Biochemist: Our target is a DUF2493 domain-containing protein from Flammeovirga, possibly just one domain of it.
Target sequence: MNHRIMDIINFKNKLIIAGTRYFQNHTMMDSFTKEFIESNNLHQFNTQLVSGGGRGADELGEEFAIRNGFKLKKFLPDWSQGKKAGPLRNKQMAEYATHLICFWDGESPGSKSMIQLARRYGLKYRVVDYKRNRIVEENAGLLFRK
Starting binder sequence: QKPVSEMTFEQRAEYAQELKGDYDKAAQALTRARRRARASGYSEEGQAEVREARAKLRRAARRVLRFYRENPDVEREADRQQQ

Computed backbone of the complex, before any changes:
């Protein structure tokens, strides 16, 4: 890989869109994600969207990327690694990315783990409790949702 | 200042980044204009500033998209490197 060319053409911002596999609300995806994007000065020409390739929030995030002209990178689990495939893929995303928006029901362990990785790796992030239609954490700290 | 048709791939990639930088500045200006308009209670001056900032943003976007349309090798390489 030519590092000079990568520095020239690479995106400086990389936004993970994640959440539970049961999240299906396109209106919430659009409204919360667009506000997050604007508040962080992200847009289609400086930001790559990142997906874990799953159902629910991942799939809606991929559809959001297409509708809004974002380039998309997918991190698929390596199923040869068994039970660790999902967690390792999430760690790879957290190491790669700069931002996270997560649509969480307050219960899903996979989403909880992704949020914890975002905290550990210093990502700027928003956690949306989609059952209560509100942000439970953004930029300044984590609020545990009950 | 060479025409784009005489630029190397690297020079065209650098020019694409300059155009994207112009878009970034316009996007930040629009964000600031919207904030100022809200603070003014959406005064006529504030709304005019937002309209002007939005128009500049649209022009900047067209320049980036036109550049990629005219230089598809640059866009394909950027997409390949980020796969």
């Amino acid at each position: 890989m030519n590092h000079r060319i990568m520095d020239i053409i690479n995106f400086k911002n990389k936004l993970i869109i994640a959440g539970t596999r049961y999240f299906q609300n396109h209106t919430m995806m659009d409204s919360f994600t667009k506000e997050f994007i604007e508040s962080n000065n992200l847009h289609q020409f400086n930001t790559q969207l990142v997906s874990g390739g799953g159902r629910g929030a991942d799939e809606l995030g991929e559809e959001f990327a297409i509708r809004n002209g974002f380039k998309l990178k997918k991190f698929l689990p390596d199923w040869s690694q068994g039970k660790k495939a999902g967690p390792l893929r999430n760690k790879q995303m957290a190491e790669y990315a700069t931002h996270l928006i997560c649509f969480w029901d307050g219960e899903s362990p996979g989403s909880k783990s992704m949020i914890q990785l975002a905290r550990r790796y210093g990502l700027k992030y928003r956690v949306v409790d989609y059952k209560r239609n509100r942000i439970v954490e953004e930029n300044a700290g984590l609020l545990f949702r009950k | 200042q060479k025409p784009v048709s005489e630029m190397t791939f690297e020079q065209r990639a650098e020019y694409a980044q300059e155009l994207k930088g112009d878009y970034d500045k316009a996007a930040q200006a629009l964000t600031r204009a919207r904030r100022r308009a809200r603070a003014s209670g959406y005064s006529e001056e504030g709304q005019a500033e937002v309209r002007e900032a939005r128009a500049k943003l649209r022009r900047a976007a067209r320049r980036v998209l036109r550049f990629y349309r005219e230089n598809p090798d640059v866009e394909r390489e950027a997409d390949r490197q980020q796969q």
Every structure and every verdict on binding here is computed; nothing has been measured. With Glu14 to Phe in the binder's helix 1, plus Asp79 to Trp and Gln81 to Val in its helix 3, is binding to the target tightened or loosened?

Structural biologist: Loosened, by the prediction. The contacts can't say why, because neither the starting design nor this one settles into a confident position on the target. What we can say is that the set swaps two acids and an amide for apolar or largely apolar side chains, and that this doesn't produce a defined interface. The starting design remains the working design.

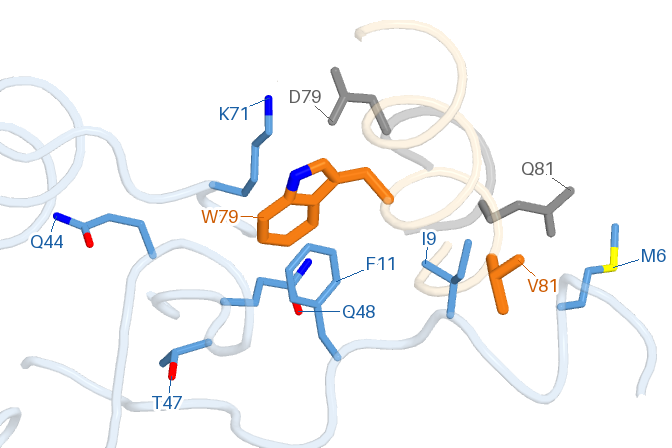
Asp79 to Trp and Gln81 to Val, with the old side chains in gray, the new ones in orange and target residues including Met6, Ile9, Phe11 and Lys71 in blue. Throughout, dashed lines are the polar contacts of just the one model drawn; the text follows the consensus of the predictions, so the two can differ.

Biochemist: Assume Ala13 to Asn, Glu14 to Asp and Gln28 to Met were introduced, all in helix 1. Is binding to the target predicted to drop?

Structural biologist: Yes, it's predicted to drop. Again there is no reliable placement before or after, so no contact can be blamed and the substitutions can't be told apart. None is carried forward.

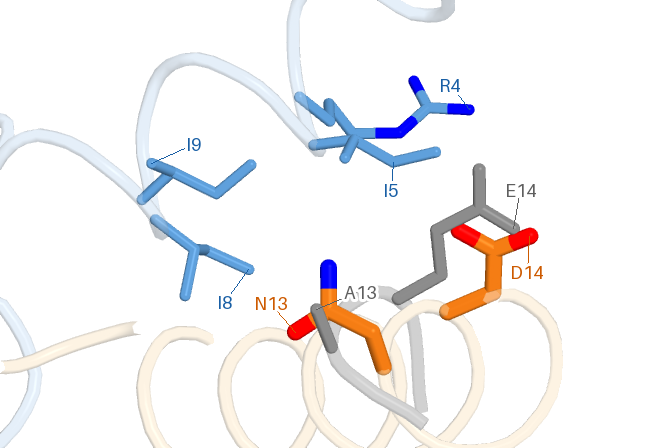
Glu14 to Asp and Ala13 to Asn, shown with the target's Arg4, Ile5, Ile8 and Ile9.

Biochemist: I wonder if you could help me understand the effect of Ala61 to Lys in helix 2, together with Gln81 to Val in helix 3, on how well the binder recognises the target.

Structural biologist: Recognition improves, according to the prediction, and the complex now has a defined interface. Lys61 lies against the target's Phe45, probably through the carbon chain that carries its charge. Val81 nestles against Met6 and Ile9, where an apolar side chain is a natural match. Val81 also appears in the first design, which fares worse, so it may not be enough alone, and the credit stays with the pair. Both substitutions enter the working design.

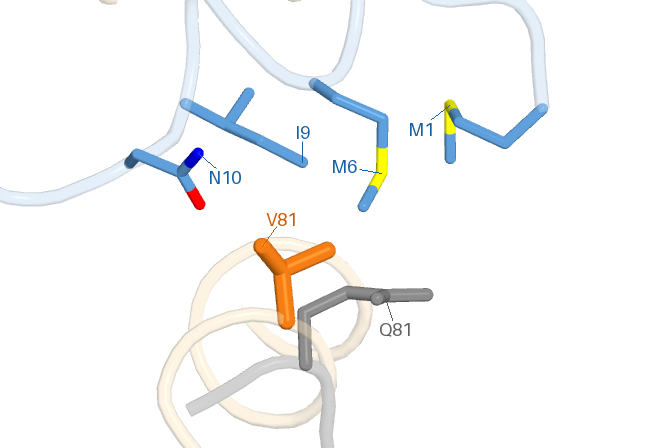
Gln81 to Val, shown with the target's Met1, Met6, Ile9 and Asn10.

Biochemist: When comparing with the working design, could you kindly tell me if the version with Asp24 to Glu in helix 1 and Lys61 to Arg in helix 2 has improved binding to the target?

Structural biologist: No, predicted binding declines sharply. In the working design, Asp24 hydrogen-bonds to the target's Asn41, His43 and Asn46, while Lys61 rests on Phe45. With both replaced, the confident placement disappears. Both substitutions preserve charge, so the likelier problem is size: Glu is longer than Asp, and Arg bulkier than Lys. Which one does the damage is unresolved. Asp24 and Lys61 stay.

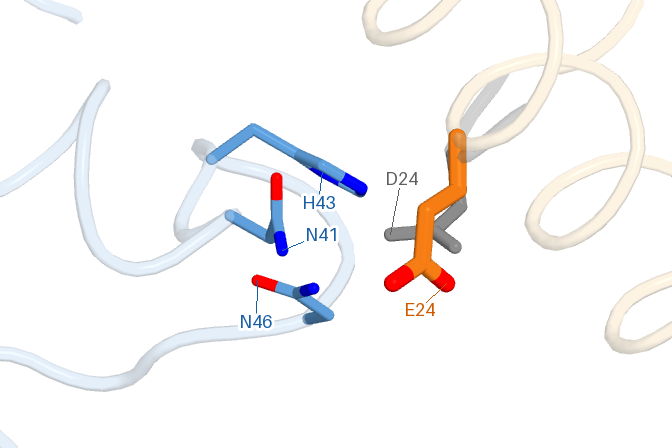
Asp24 to Glu, shown with the target's Asn41, His43 and Asn46.

Biochemist: Rate Glu14 to Asp in helix 1, made alone this time: helps, hurts, or neutral?

Structural biologist: Hurts, in the prediction. Glu14 forms a salt bridge with the target's Arg4 and also touches Ile8. Asp carries the same negative charge on a shorter side chain, and the defined interface is lost. My inference is that reach matters here as well as charge. Since nothing else changes, this result does belong to position 14, and Glu14 is retained.

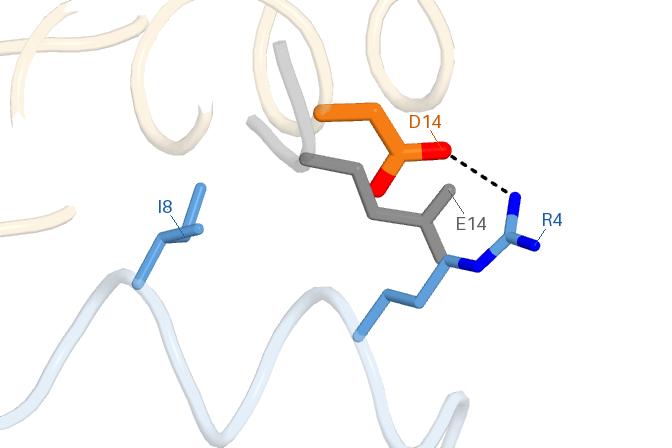
Glu14 to Asp, shown with the target's Arg4 and Ile8.

Biochemist: Does the variant with Tyr23 to Glu in helix 1 and Val81 to Leu in helix 3 bind the target less well than the working design?

Structural biologist: Yes, far less well, as predicted. Tyr23 sits against His43 and Phe45 of the target, and Val81 against Met6 and Ile9. None of that survives with confidence. Replacing an aromatic ring with a charged side chain beside Phe45 is a plausible cause, but Leu81 could contribute. The working design keeps Tyr23 and Val81.

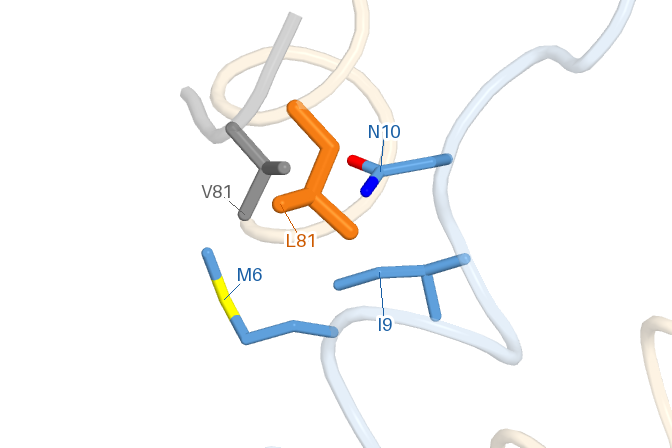
Val81 to Leu, laid onto the earlier design's pose, with the target's Met6, Ile9 and Asn10.

Biochemist: With Gln17 to Asp and Tyr23 to Glu, both in helix 1, is binding to the target tightened or loosened?

Structural biologist: Much loosened, the prediction says. Gln17 touches Ile8 of the target, and its side chain hydrogen-bonds to that residue's backbone; Tyr23 covers His43 and Phe45. Afterwards there is no dependable placement. Both substitutions put a negative charge next to largely apolar surface, which probably costs binding, though their separate shares are unknown. Neither is kept.

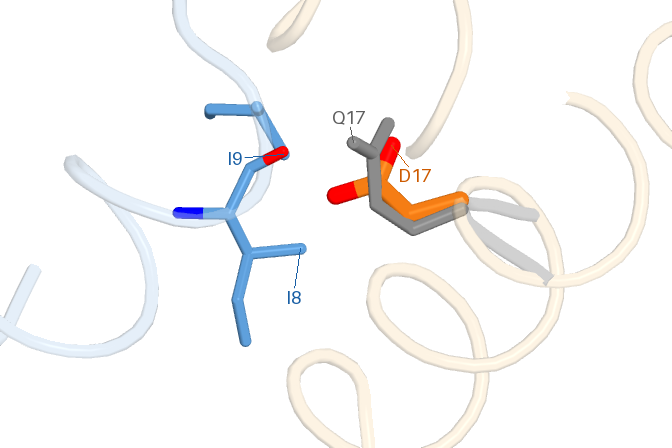
Gln17 to Asp, laid onto the earlier design's pose, with the target's Ile8 and Ile9.

Biochemist: Assume Phe9 to Ser were introduced near the start of helix 1. Is binding to the target predicted to drop?

Structural biologist: Yes, and by a wide margin. Phe9 presses against Met1 and Ile5 of the target. Ser is small and polar, so it can't replace that apolar surface, which is the likely reason the defined interface goes. This is a lone substitution, so the predicted loss points squarely at position 9. Phe9 stays.

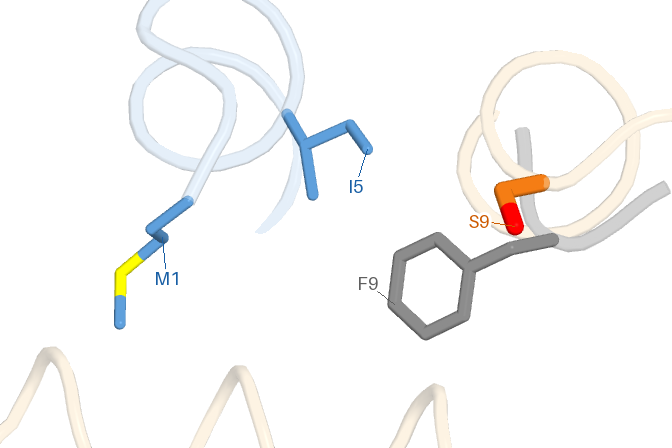
Phe9 to Ser, shown with the target's Met1 and Ile5.

Biochemist: I wonder if you could help me understand the effect of Glu14 to Asn in helix 1, with Glu75 to Pro and Glu77 to Leu in helix 3, on how well the binder recognises the target.

Structural biologist: Recognition suffers badly in the prediction. Before the change, Glu14 pairs with the target's Arg4 and touches Ile8, Glu75 forms a salt bridge with Lys71, and Glu77 lies against Met1 and Ile9. Afterwards no contact is dependable. Asn and Pro both lack the charge needed for those salt bridges, and Pro also tends to disrupt helices. The three effects can't be separated, and all three Glu residues remain.

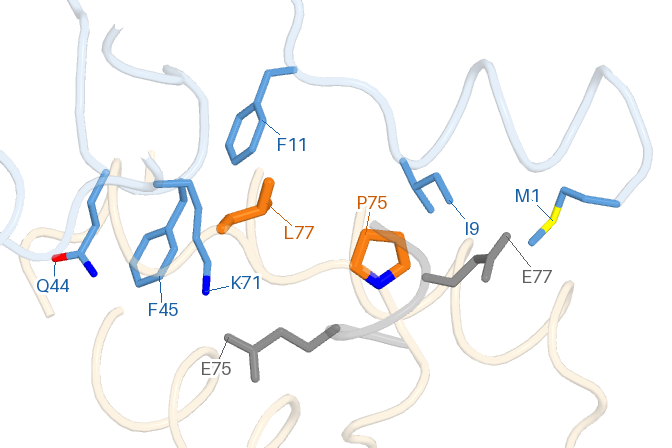
Glu77 to Leu and Glu75 to Pro, laid onto the earlier design's pose, with target residues including Met1, Ile9, Phe45 and Lys71.

Biochemist: When comparing with the working design, could you kindly tell me if the version with Gln82 to Asn, near the end of helix 3, has improved binding to the target?

Structural biologist: Yes, predicted binding improves. Gln82 already touches Asn10 and Phe11, and its side chain hydrogen-bonds to Asn10 and to the backbone of Phe11. Asn82 keeps the contact with both residues, but its side chain now bonds to the backbones of Ile9 and Phe11. The binder's own backbone at 82 still bonds to Gln48. Perhaps the shorter amide suits this spot better. Elsewhere, Glu10 loses its contact with Arg4, evidently a tolerable change. Asn82 joins the working design.

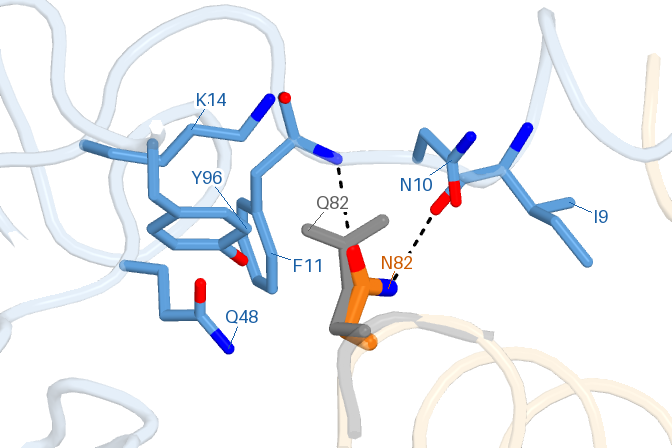
Gln82 to Asn, shown with target residues including Ile9, Asn10, Phe11 and Gln48.

Biochemist: Rate Ala13 to Val with Lys20 to Thr, both in helix 1: helps, hurts, or neutral?

Structural biologist: Helps, by prediction. Ala13 makes only faint contact with the target's Ile5, Ile8 and Ile9, whereas Val13 meets all of them firmly. A larger apolar side chain among isoleucines is a sensible reason for a gain. Thr20 still touches Phe45, as Lys20 does. Val81 also reaches Asn10 now, while Gln17 gives up its hydrogen bond to the Ile8 backbone. The pair is carried forward together, so Val13 can't claim all the credit.

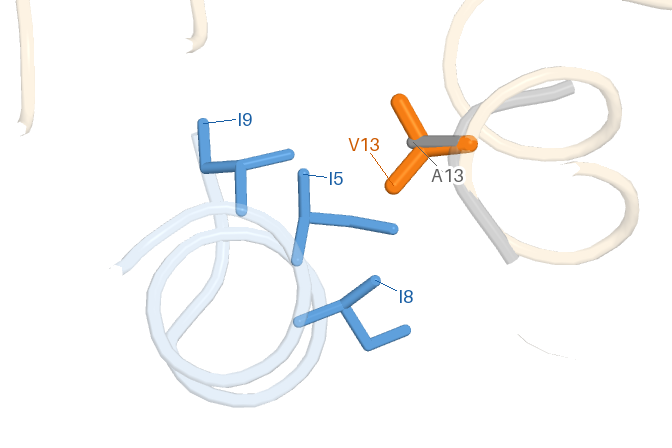
Ala13 to Val, shown with the target's Ile5, Ile8 and Ile9.

Biochemist: Does the variant with Glu10 to Lys and Thr31 to Arg in helix 1, plus Glu75 to Gln in helix 3, bind the target less well than the working design?

Structural biologist: Yes, less well, in the prediction. Lys10 still rests on Ile5, and Arg31 holds on to Glu38 while adding a hydrogen bond to Asn41. Against that, Gln75 has only a weak brush with Lys71 where Glu75 has a salt bridge, and Glu14 loses its own salt bridge with Arg4. The loss of charge pairing is a reasonable explanation, though no single substitution is isolated. The working design is unchanged.

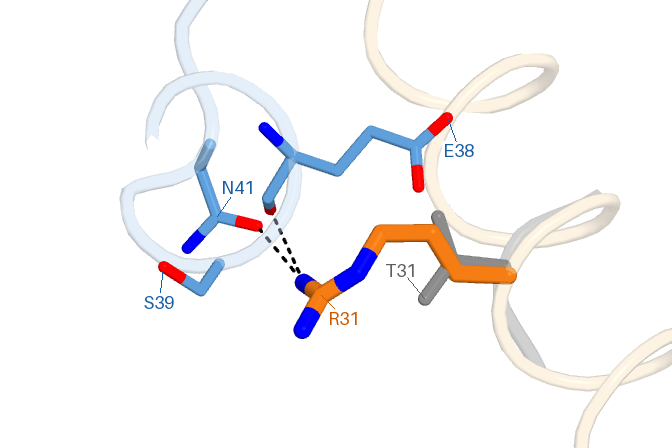
Thr31 to Arg, shown with the target's Glu38, Ser39 and Asn41.

Biochemist: With Thr20 to Lys in helix 1, which restores the starting residue, is binding to the target tightened or loosened?

Structural biologist: Loosened, and heavily, by the prediction. Thr20 touches Phe45; with Lys20 the whole interface loses its definition. The contacts don't explain this, since Lys20 sits acceptably on Phe45 before Val13 arrives. The likeliest reading is that position 20 depends on its surroundings. Thr20 stays for now.

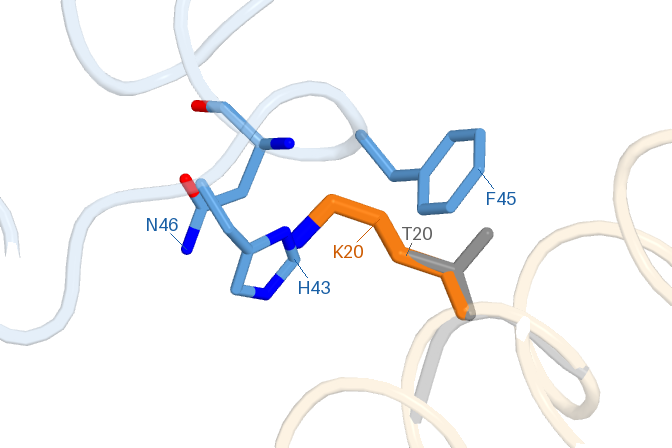
Thr20 to Lys, laid onto the earlier design's pose, with the target's His43, Phe45 and Asn46.

Biochemist: Assume Thr31 to Arg in helix 1, Val64 to Asn in helix 2 and Val81 to Leu in helix 3 were introduced. Is binding to the target predicted to drop?

Structural biologist: Yes, it's predicted to drop a long way. Arg31 trades its contacts with Glu38 for a hydrogen bond to Asn41. Asn64 still touches Phe45, but a polar side chain is probably a poorer partner for that ring than Val. Leu81 keeps Met6 and Ile9 yet loses Asn10. Glu77 gains a contact with Ile9, which evidently doesn't compensate. Blame can't be divided among the three, and none is adopted.

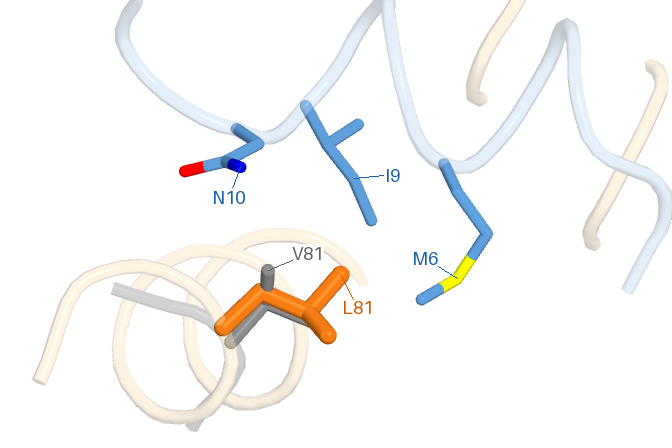
Val81 to Leu, shown with the target's Met6, Ile9 and Asn10.

Biochemist: I wonder if you could help me understand the effect of Tyr23 to Phe in helix 1, with Glu77 to Ala and Asn82 to Glu in helix 3, on how well the binder recognises the target.

Structural biologist: Recognition suffers greatly, the prediction suggests. Phe23 still covers His43 and Phe45, and Ala77 moves from Met1 to Ile9. The conspicuous change is at 82, where Glu holds none of Asn82's contacts with Ile9, Asn10, Phe11 and Gln48. Glu is about the size of the Gln that once worked there, so its charge is the likelier trouble. Glu14 also loses Arg4, and Thr31 loses Glu38; new touches from Tyr68 to Phe45 and Asp79 to Lys71 don't make up for it. With three substitutions at once, that stays an inference, and the working design stands.

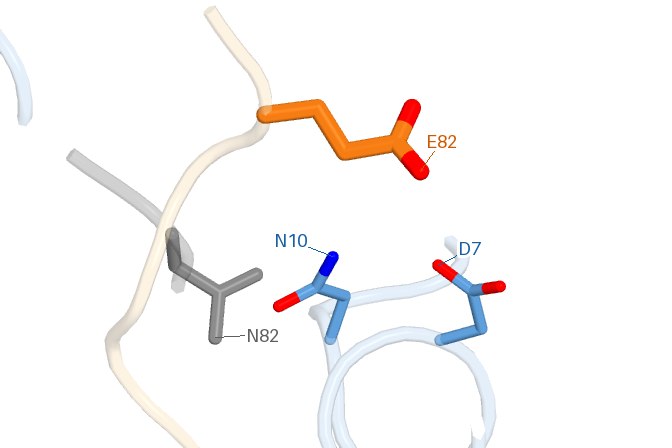
Asn82 to Glu, with the old binder laid onto the new pose, and the target's Asp7 and Asn10.

Biochemist: When comparing with the working design, could you kindly tell me if the version with Ala16 to Leu, Gln17 to Ala and Thr20 to Lys, all in helix 1, has improved binding to the target?

Structural biologist: Yes, predicted binding improves. Ala17 keeps the contact with Ile8, and a small apolar residue is at ease there. Lys20 still touches Phe45, and its side chain now hydrogen-bonds to that residue's backbone. Leu16 has no steady contact with the target, so its part is unexplained. Thr31 loses its hydrogen bond to Glu38. Lys20 fails alone but succeeds in this company, so the credit belongs to the set, and all three substitutions are carried forward.

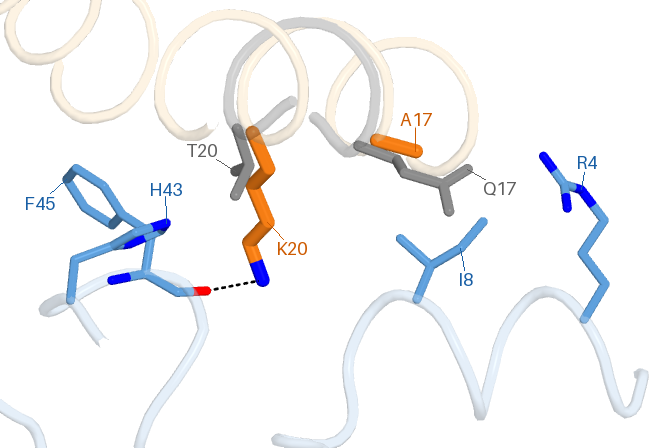
Thr20 to Lys and Gln17 to Ala, shown with the target's Arg4, Ile8, His43 and Phe45.

Biochemist: Which design stands as the overall best, and how does it differ from the start?

Structural biologist: That last one. It carries Val13, Leu16, Ala17, Lys61, Val81 and Asn82, with Lys20 back as it began. It is predicted to bind far better than the starting design, through a confidently modelled interface.
Final binder sequence: QKPVSEMTFEQRVEYLAELKGDYDKAAQALTRARRRARASGYSEEGQAEVREARAKLRRAKRRVLRFYRENPDVEREADRVNQ

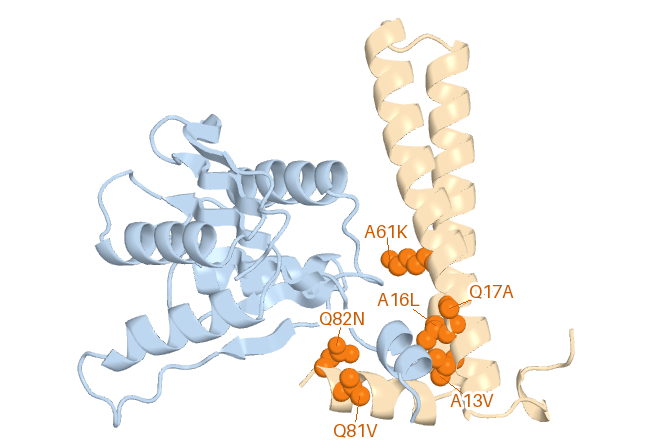
The whole final complex, with the target in pale blue, the binder in pale orange, and the side chains that differ from the start as orange spheres.

Biochemist: So what does this target want from a binder?

Structural biologist: The predictions favor an apolar strip on helix 1 facing the target's Met1, Ile5, Ile8 and Ile9. Phe9 is the clearest case, since Ser alone ruins the prediction. Val13 looks better than Ala, though it arrives with a second substitution. Position 17 accepts Gln or Ala, while Asp appears only in a failing pair.

Biochemist: And around Phe45?

Structural biologist: An aromatic residue at 23, Val64 and Leu65, and the long side chain of Lys61. Glu23 fails in both of its pairings; Phe23 keeps the contacts, but its design fails for reasons we can't assign. Lys20 works in the final setting, but it shouldn't be treated as a portable rule.

Biochemist: Where does charge belong?

Structural biologist: Opposite charge, at the right length. Glu14 suits Arg4, and the lone change to Asp shows that shortening it is costly. Glu75 and Asp79 pair with Lys71, and Arg34 with Glu38. Asp24 serves Asn41 and His43; Glu24 fails, but only alongside Arg61.

Biochemist: And the end of helix 3?

Structural biologist: Val81 for Met6 and Ile9, then Asn82 for the backbones of Ile9 and Phe11. Asn is favored over Gln in a clean comparison. Leu81 and Glu82 appear only in failing combinations, so avoid them with some doubt. Above all, avoid placing negative charge against the apolar patches, trimming Phe9 or shortening Glu14. Whether any of these designs truly binds is still unknown.